Mutations in a nanobody directed at a bacterial flavodoxin-like domain-containing protein

The surface covered by the nanobody lay mainly in the C-terminal part of the target, a bacterial flavodoxin-like domain-containing protein. It comprised parts of two helices and the adjoining loops, where hydrophobic side chains were interspersed with acidic and basic ones. All structures and binding effects described here were computed, and none was measured in a laboratory.

Target sequence: MAKQILIVYFTWSGNTCKIANLIHKEIGGTIFEIQPEVPYPNSYNATVEQAKKEIQAGYKPPLKTKIDHIESYDIIFVGSPNWWSTIAPPVATFLSEYDLSGKTIVPFCTHGGGGKGRMIRDIVKLCPKSTILEEFVIYGSGAGDAQANVSQWLLKIGITQLKR

Starting nanobody (VHH) sequence: QVQLQESGGGLVQPGGSLRLSCAASGDISSLISVGWYRQSPGKQRELVATISDSGGAYHVYSVKGRFTISRENAKNAWYLQMNSLKPEDTGVYYCHALSFDGRRSWGQGTQVTVSS

Predicted complex (target, then binder):
Amino acid sequence: MAKQILIVYFTWSGNTCKIANLIHKEIGGTIFEIQPEVPYPNSYNATVEQAKKEIQAGYKPPLKTKIDHIESYDIIFVGSPNWWSTIAPPVATFLSEYDLSGKTIVPFCTHGGGGKGRMIRDIVKLCPKSTILEEFVIYGSGAGDAQANVSQWLLKIGITQLKR
Amino acid sequence: QVQLQESGGGLVQPGGSLRLSCAASGDISSLISVGWYRQSPGKQRELVATISDSGGAYHVYSVKGRFTISRENAKNAWYLQMNSLKPEDTGVYYCHALSFDGRRSWGQGTQVTVSS
Repeated sequence: MAKQILIVYFTWSGNTCKIANLIHKEIGGTIFEIQPEVPYPNSYNATVEQAKKEIQAGYKPPLKTKIDHIESYDIIFVGSPNWWSTIAPPVATFLSEYDLSGKTIVPFCTHGGGGKGRMIRDIVKLCPKSTILEEFVIYGSGAGDAQANVSQWLLKIGITQLKR
Repeated sequence: QVQLQESGGGLVQPGGSLRLSCAASGDISSLISVGWYRQSPGKQRELVATISDSGGAYHVYSVKGRFTISRENAKNAWYLQMNSLKPEDTGVYYCHALSFDGRRSWGQGTQVTVSS
């Protein structure tokens, strides 16, 4: 049976959205944007400060919509920008809100220079009964090389084009 | 600190079988996911199979139905049963582990050569 793929991501500046779309273009599946019920501010500085407070407090903002039938997916790509060395709070909400036991989690991270930080550690803590494959990490939106980098990563982790 | 040691590689004919073993030592209580990668000549290191602490296994398409990953938690070991071997399975096989703190550990590699 063909593997059922879900691609979920949170994006503020669009970088993580671009990478999610490149993954979707290559392997298909269902793509879903994680959106907090109360959006982050438009201001960069305001968003940075709100994110700092939320992450320090362990706050998990409520999400705008839920995914129906999460149990039907086998492989779940989870995308986040690096915010204060970890996943953005709406991504933490998503990972806490569903039973992901037995699922394969495939992390991807966009960053402005801090790499992945402690993203994997925090995902492991939120998904202790999931299989976690090797993450994709890219600076910004990856400029002109992004598709090639995504393709090499998907090949490395054994996720070739999975037609539906 | 975790140390991983592979064994079981060798030269085998097409259609043959091998069983790779990985033994873990050191701070093994931190391992949550373990597996196997391989590096074929001229290629990057690629995932073959992985198995989580809860027993969920993932095999890449090229080996599905021929290779089976298994894990013996009591022995801190995991295995790759490789059946119906093909020349394209030739490469260095590395055992791999993901620790609770997000670190990934690698073995030294064991050579598998499938040739007439």

Residues were numbered sequentially along each chain, not by an antibody convention. The starting design met the target with its three complementarity-determining regions (CDRs) and with its framework. Every mutation was made in the binder, and each variant was built on and compared with the running best, initially the starting design.

(1) Upon R104L, in CDR3, the complex was predicted to form less readily. Binder R104 had formed a salt bridge with target E135, rested against E134 and hydrogen-bonded to the backbone of L133. The variant could not be placed reliably on the target. Leucine offers no charge to these two glutamates, which probably made it a poor substitute, and the arginine was kept.

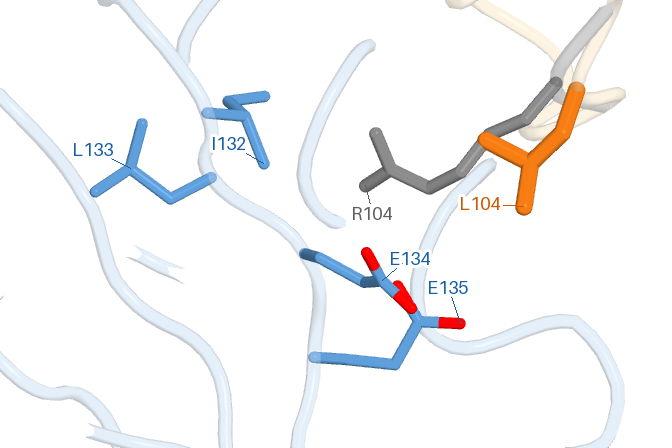
R104L beside target I132, L133, E134 and E135, with the old side chain in gray, the new one in orange and target residues in blue. Each close-up shows one of several predicted models, with close polar atoms joined by dashes; a bond that most other predictions lack is treated as absent in the text.

(2) In the calculations, S52D in CDR2 appeared to compromise binding. The serine had only grazed target S130 and T131, and with aspartate the binding mode became uncertain. So light a contact explained little, although a carboxylate may have been costly to strip of water beside these uncharged residues. The mutation was dropped.

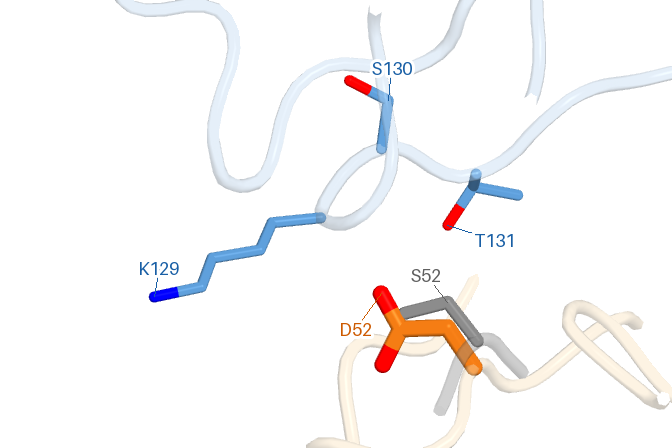
S52D with target K129, S130 and T131.

(3) Following G102Y, in CDR3, the target was expected to be bound less well than by the running best. The glycine had made marginal contact with I120 and R121 on a target helix, whereas the tyrosine variant yielded no dependable model of the complex. The loop may have lacked room for a side chain here, or needed a backbone conformation that suits glycine. G102 was retained.

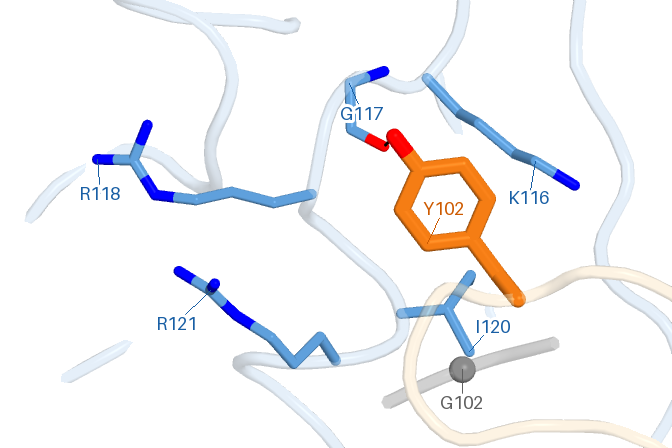
G102Y with target K116, G117, R118, I120 and R121.

(4) With Y58A, in CDR2, the complex was computed to form less readily. The tyrosine had lain against target L133 and donated a hydrogen bond to the backbone of G158. The alanine variant had no well-defined position on the target, plausibly because a methyl group could not cover the leucine as the ring had. It was discarded.

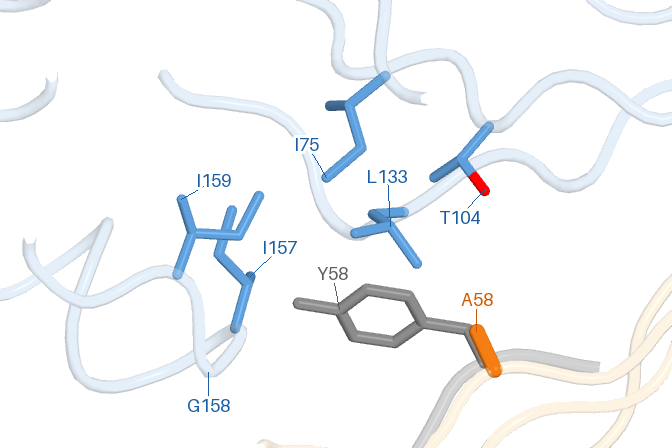
Y58A among target I75, T104, L133, I157, G158 and I159.

(5) According to the modelling, G102S appeared to weaken binding. In place of the light contact between this CDR3 glycine and target I120 and R121, there was again no trustworthy arrangement of the complex. Since serine is small, the bulk of tyrosine was unlikely to be the whole explanation for variant 3. A need for glycine itself would account for both results, and it stayed.

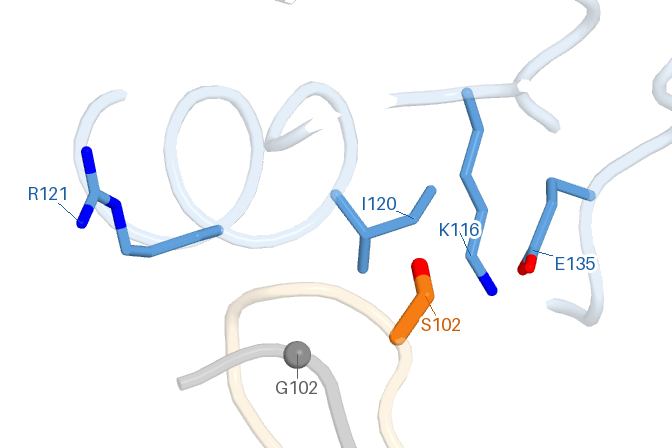
G102S with target K116, I120, R121 and E135.

(6) After Y58N, predicted binding was poorer than that of the running best, and the variant was set aside. The tyrosine's contacts with target L133 and G158 gave way to an unresolved binding mode. Asparagine can form hydrogen bonds but is short and polar, so the result suggested that this CDR2 position needed a broad nonpolar face against the leucine.

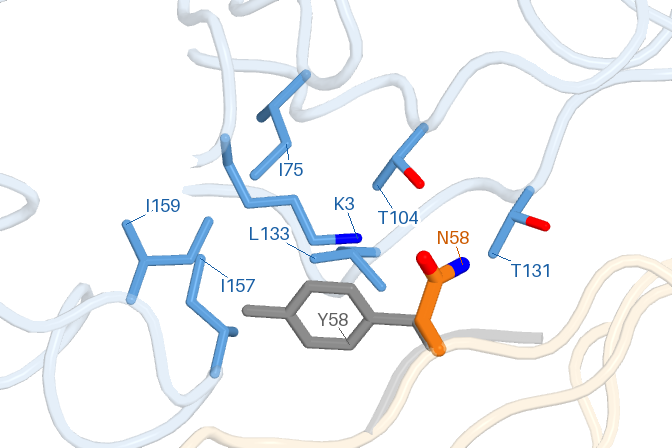
Y58N with target K3, I75, T104, T131, L133, I157 and I159.

(7) Upon R104Y, the modelled complex formed less readily, and its geometry could not be established. Tyrosine is large and carries a hydrogen-bond donor, but it could not reproduce the salt bridge between the CDR3 arginine and target E135. Size and a hydroxyl group apparently did not make up for the missing charge, and the mutation was not adopted.

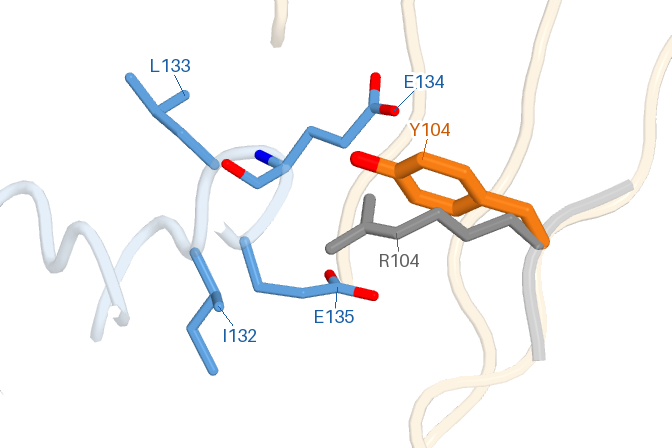
R104Y beside target I132, L133, E134 and E135.

(8) The calculations indicated that L98G, in CDR3, compromised binding. The leucine had made hydrophobic contact with target I132, and without it the nanobody found no clear placement. Glycine both removes the side chain and loosens the backbone, and either effect could have been responsible. L98 remained.

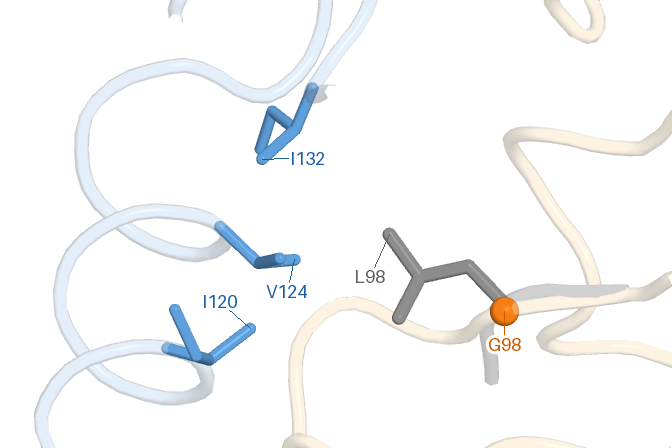
L98G with target I120, V124 and I132.

(9) Following R104Q, the target was predicted to be bound more weakly than by the running best. Glutamine preserved some of the flexibility and hydrogen-bonding capacity that arginine had presented to target L133, E134 and E135, yet no convincing complex emerged. Aliphatic, aromatic and neutral polar replacements had now fared alike, which pointed to the positive charge, perhaps together with arginine's reach. The arginine was again kept.

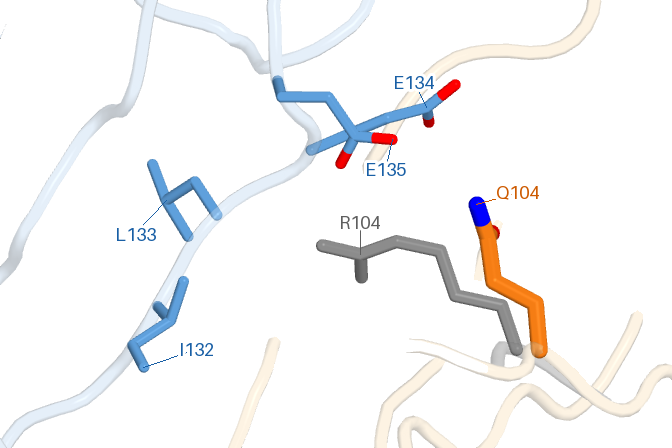
R104Q beside target I132, L133, E134 and E135.

(10) With D101E, in CDR3, the complex was predicted to form more readily. The aspartate had only brushed target R121, and the glutamate did the same, so the contacts did not explain the gain. The extra methylene may have let the negative charge sit more comfortably near the arginine, although no salt bridge was seen. This variant became the running best.

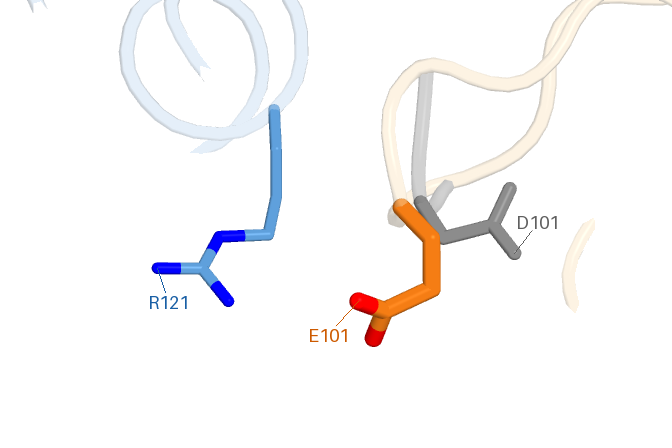
D101E near target R121.

(11) In the modelling, S54Q/G102W appeared to compromise binding severely. S54 in CDR2 had been at the fringe of target K129, and G102 in CDR3 at that of I120 and R121. The double mutant could not be positioned with any certainty, and neither mutation was carried forward. The loss was consistent with the earlier replacements of G102, but S54Q was not tested alone and its share remained unknown.

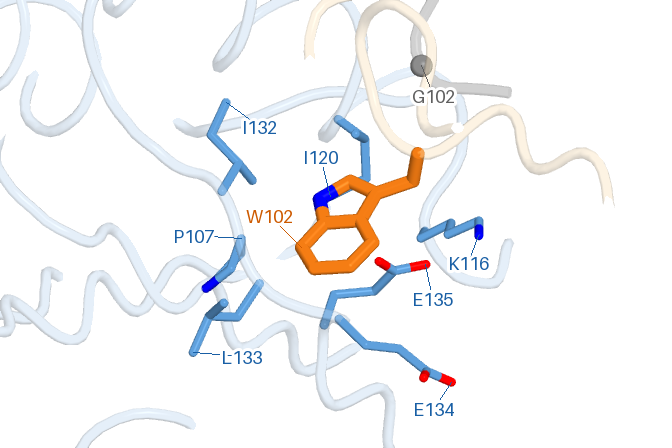
The G102W mutation of S54Q/G102W, with target K116, I120, I132, L133, E134 and E135.

(12) Following Y58F, the target was expected to be bound better than by the running best. Both rings rested on target L133, and the tyrosine's hydrogen bond to G158 was already absent from the D101E model. Elsewhere, binder F100 regained the contact with target V124 seen in the starting design. Together with the alanine and asparagine variants, this suggested that the ring was the useful part of residue 58 and that its hydroxyl was dispensable in these largely hydrophobic surroundings. Y58F was carried forward with D101E.

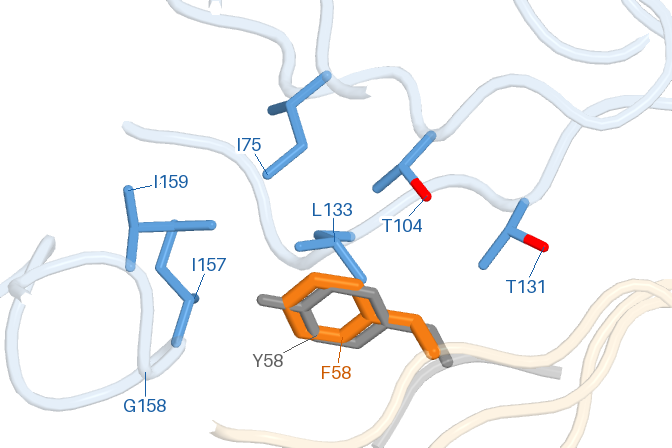
Y58F among target I75, T104, T131, L133, I157, G158 and I159.

(13) Upon I32Y, in CDR1, the complex was computed to form far more readily. The isoleucine had contacted only target V124. The tyrosine lay against V124, P128 and I132 and formed hydrogen bonds to the backbone of C127 and S130. In addition, binder L98 now reached target I120, while binder R104 came close to the like-charged target K116. The larger ring probably filled a hydrophobic recess between the helix and the following loop that isoleucine had left partly empty. I32Y joined the running best.

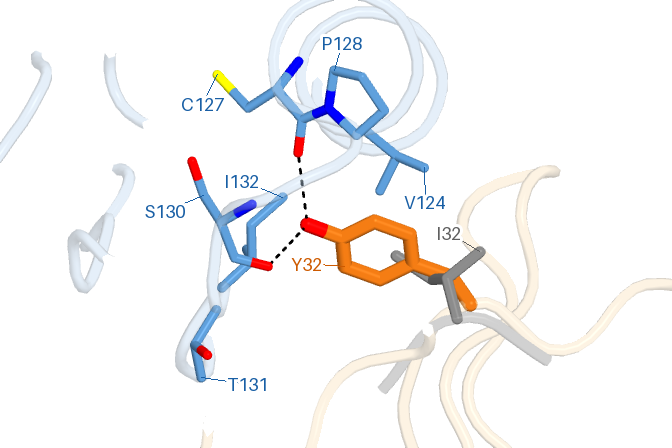
I32Y with target V124, C127, P128, S130, T131 and I132.

(14) By computation, T50S in CDR2 appeared to reduce binding. The threonine had lightly touched target T131 and L133, whereas the serine touched only T131. Loss of the methyl group may have left a small gap next to L133, although the contact was too faint to make this explanation secure. T50 was retained.

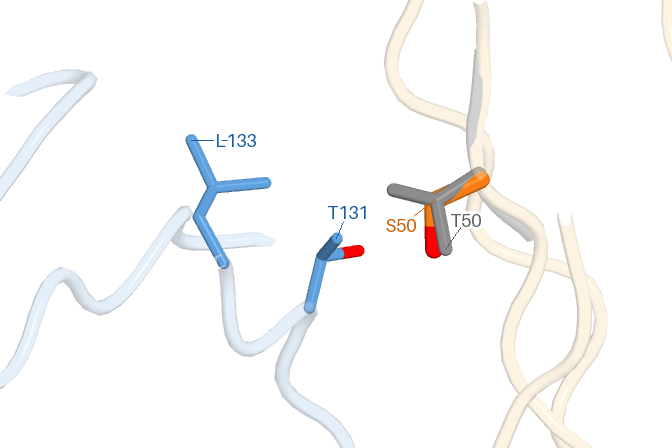
T50S with target T131 and L133.

(15) After F58T/G102V, predicted binding fell far below that of the running best. Binder F58 had been seated against target T104 and L133, and binder G102 had just reached target I120 and R121. No credible binding mode was obtained once both were replaced, and the variant was discarded. Loss of the ring and loss of the glycine had each been unfavorable before, so either or both could have contributed.

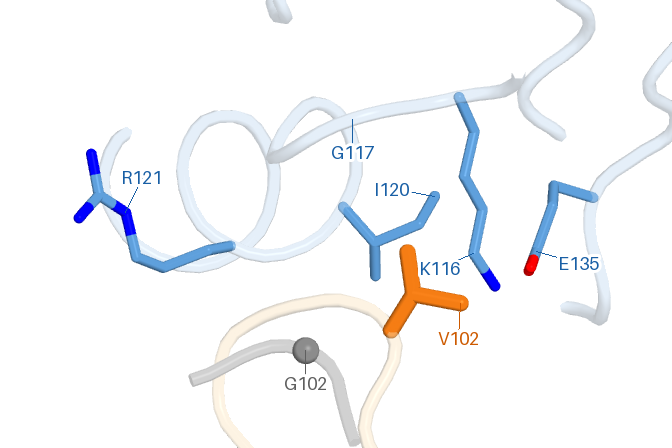
The G102V mutation of F58T/G102V, with target K116, G117, I120, R121 and E135.

(16) When R104L was introduced again, now alongside I32Y/Y58F/D101E, the modelled complex formed far less readily. In this background the arginine lay against target E134 and kept its salt bridge to E135, but also sat near target K116. Leucine would have removed that possible repulsion, yet the variant had no reliable orientation on the target. The attraction to the glutamates apparently outweighed the cost of the nearby lysine, and R104 stayed.

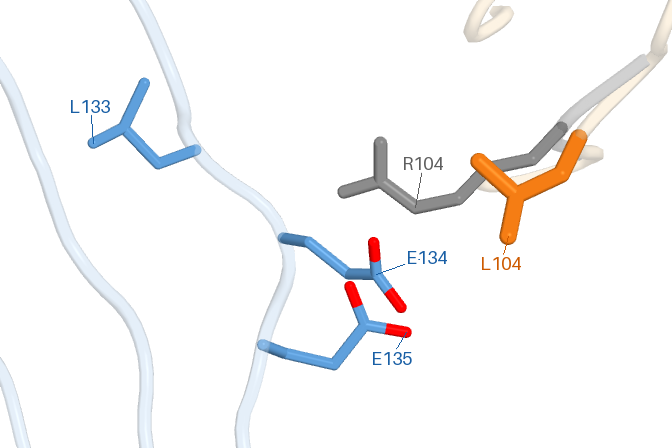
R104L beside target L133, E134 and E135.

(17) The calculations suggested that Y32F/A57T boosted binding. In CDR1, phenylalanine preserved the contacts with target V124, P128 and I132 while giving up the hydrogen bonds to C127 and S130. In CDR2, where the alanine had made no persistent contact, threonine grazed target T131, and nearby binder S54 settled against target K129. Neither mutation was tested alone, so the gain could not be assigned to one of them. The result did imply that the hydrogen bonds from residue 32 were not essential, and both mutations were carried forward.

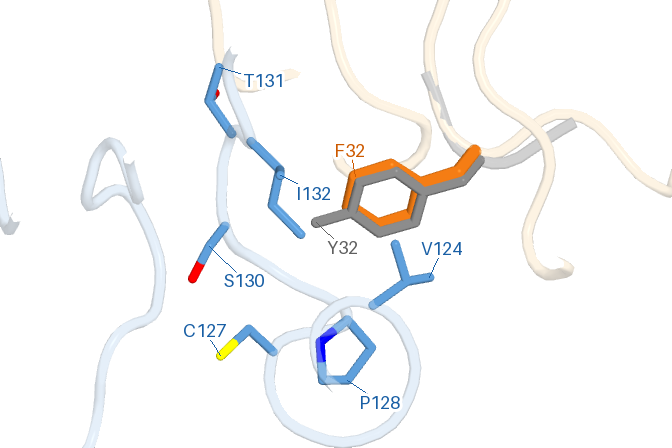
The Y32F mutation of Y32F/A57T, with target V124, C127, P128, S130, T131 and I132.

(18) Following S99I, in CDR3, the target was predicted to be bound much less well than by the running best. The serine had made only glancing contact with target V124, and the isoleucine variant gave no settled complex. That contact did not account for so large a loss. A bulky, branched side chain may have distorted the loop between binder L98 and F100, both of which lay against the target. The mutation was not kept.

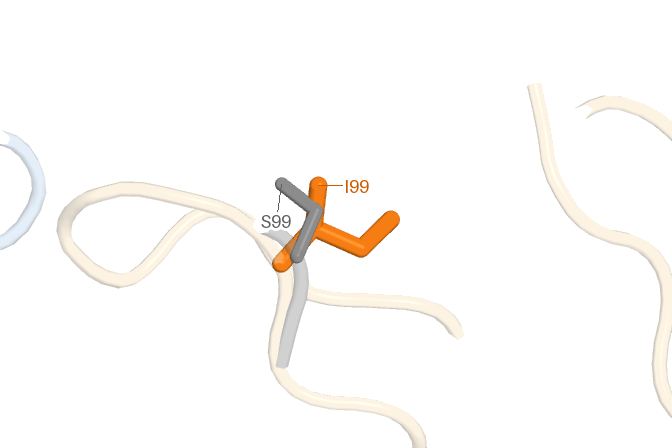
S99I, with no target residue close enough to be drawn.

The best design overall was variant 17, which differed from the start by I32F/A57T/Y58F/D101E. Its predicted binding was far better than that of the starting design, and its interface was modelled with confidence.

Final nanobody sequence: QVQLQESGGGLVQPGGSLRLSCAASGDISSLFSVGWYRQSPGKQRELVATISDSGGTFHVYSVKGRFTISRENAKNAWYLQMNSLKPEDTGVYYCHALSFEGRRSWGQGTQVTVSS

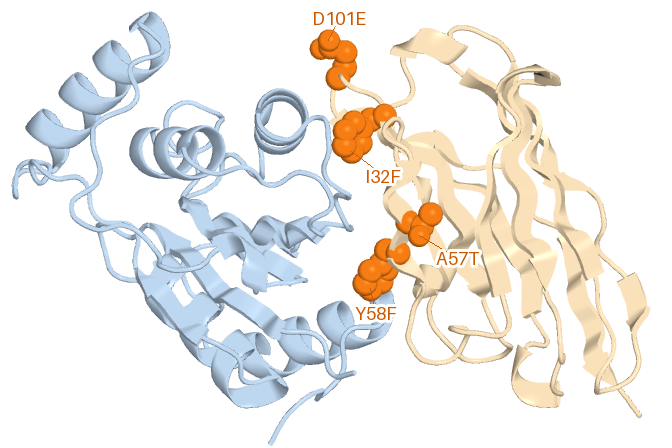
The whole final complex, with the target in pale blue, the binder in pale orange and the side chains that differ from the start as orange spheres.

Taken together, the predictions favored a binder that covered the target's hydrophobic residues with rings and answered its glutamates with a positive charge. The largest gain came from an aromatic side chain at binder position 32, against target V124, P128 and I132. A second ring was favored at position 58, where phenylalanine lay on target T104 and L133, and neither ring needed a hydroxyl. In CDR3, the predictions favored leucine at 98 against target I120 and I132, glutamate over aspartate at 101 beside target R121, and arginine at 104 paired with target E135. Binder F100 on target V124 also persisted in the final interface, as did framework contacts from Y37 to target E134, Q44 and L47 to the helix bearing K156, and V60 to G158, although none of these binder positions was varied.

The changes to avoid, on these predictions, were a neutral residue at binder position 104, a small or polar residue in place of the ring at 58, and removal of the side chain at 98. Light contact did not mean that a position was free to change: the models preferred glycine at 102 to every replacement tried, threonine to serine at 50, serine to aspartate at 52, and serine to isoleucine at 99.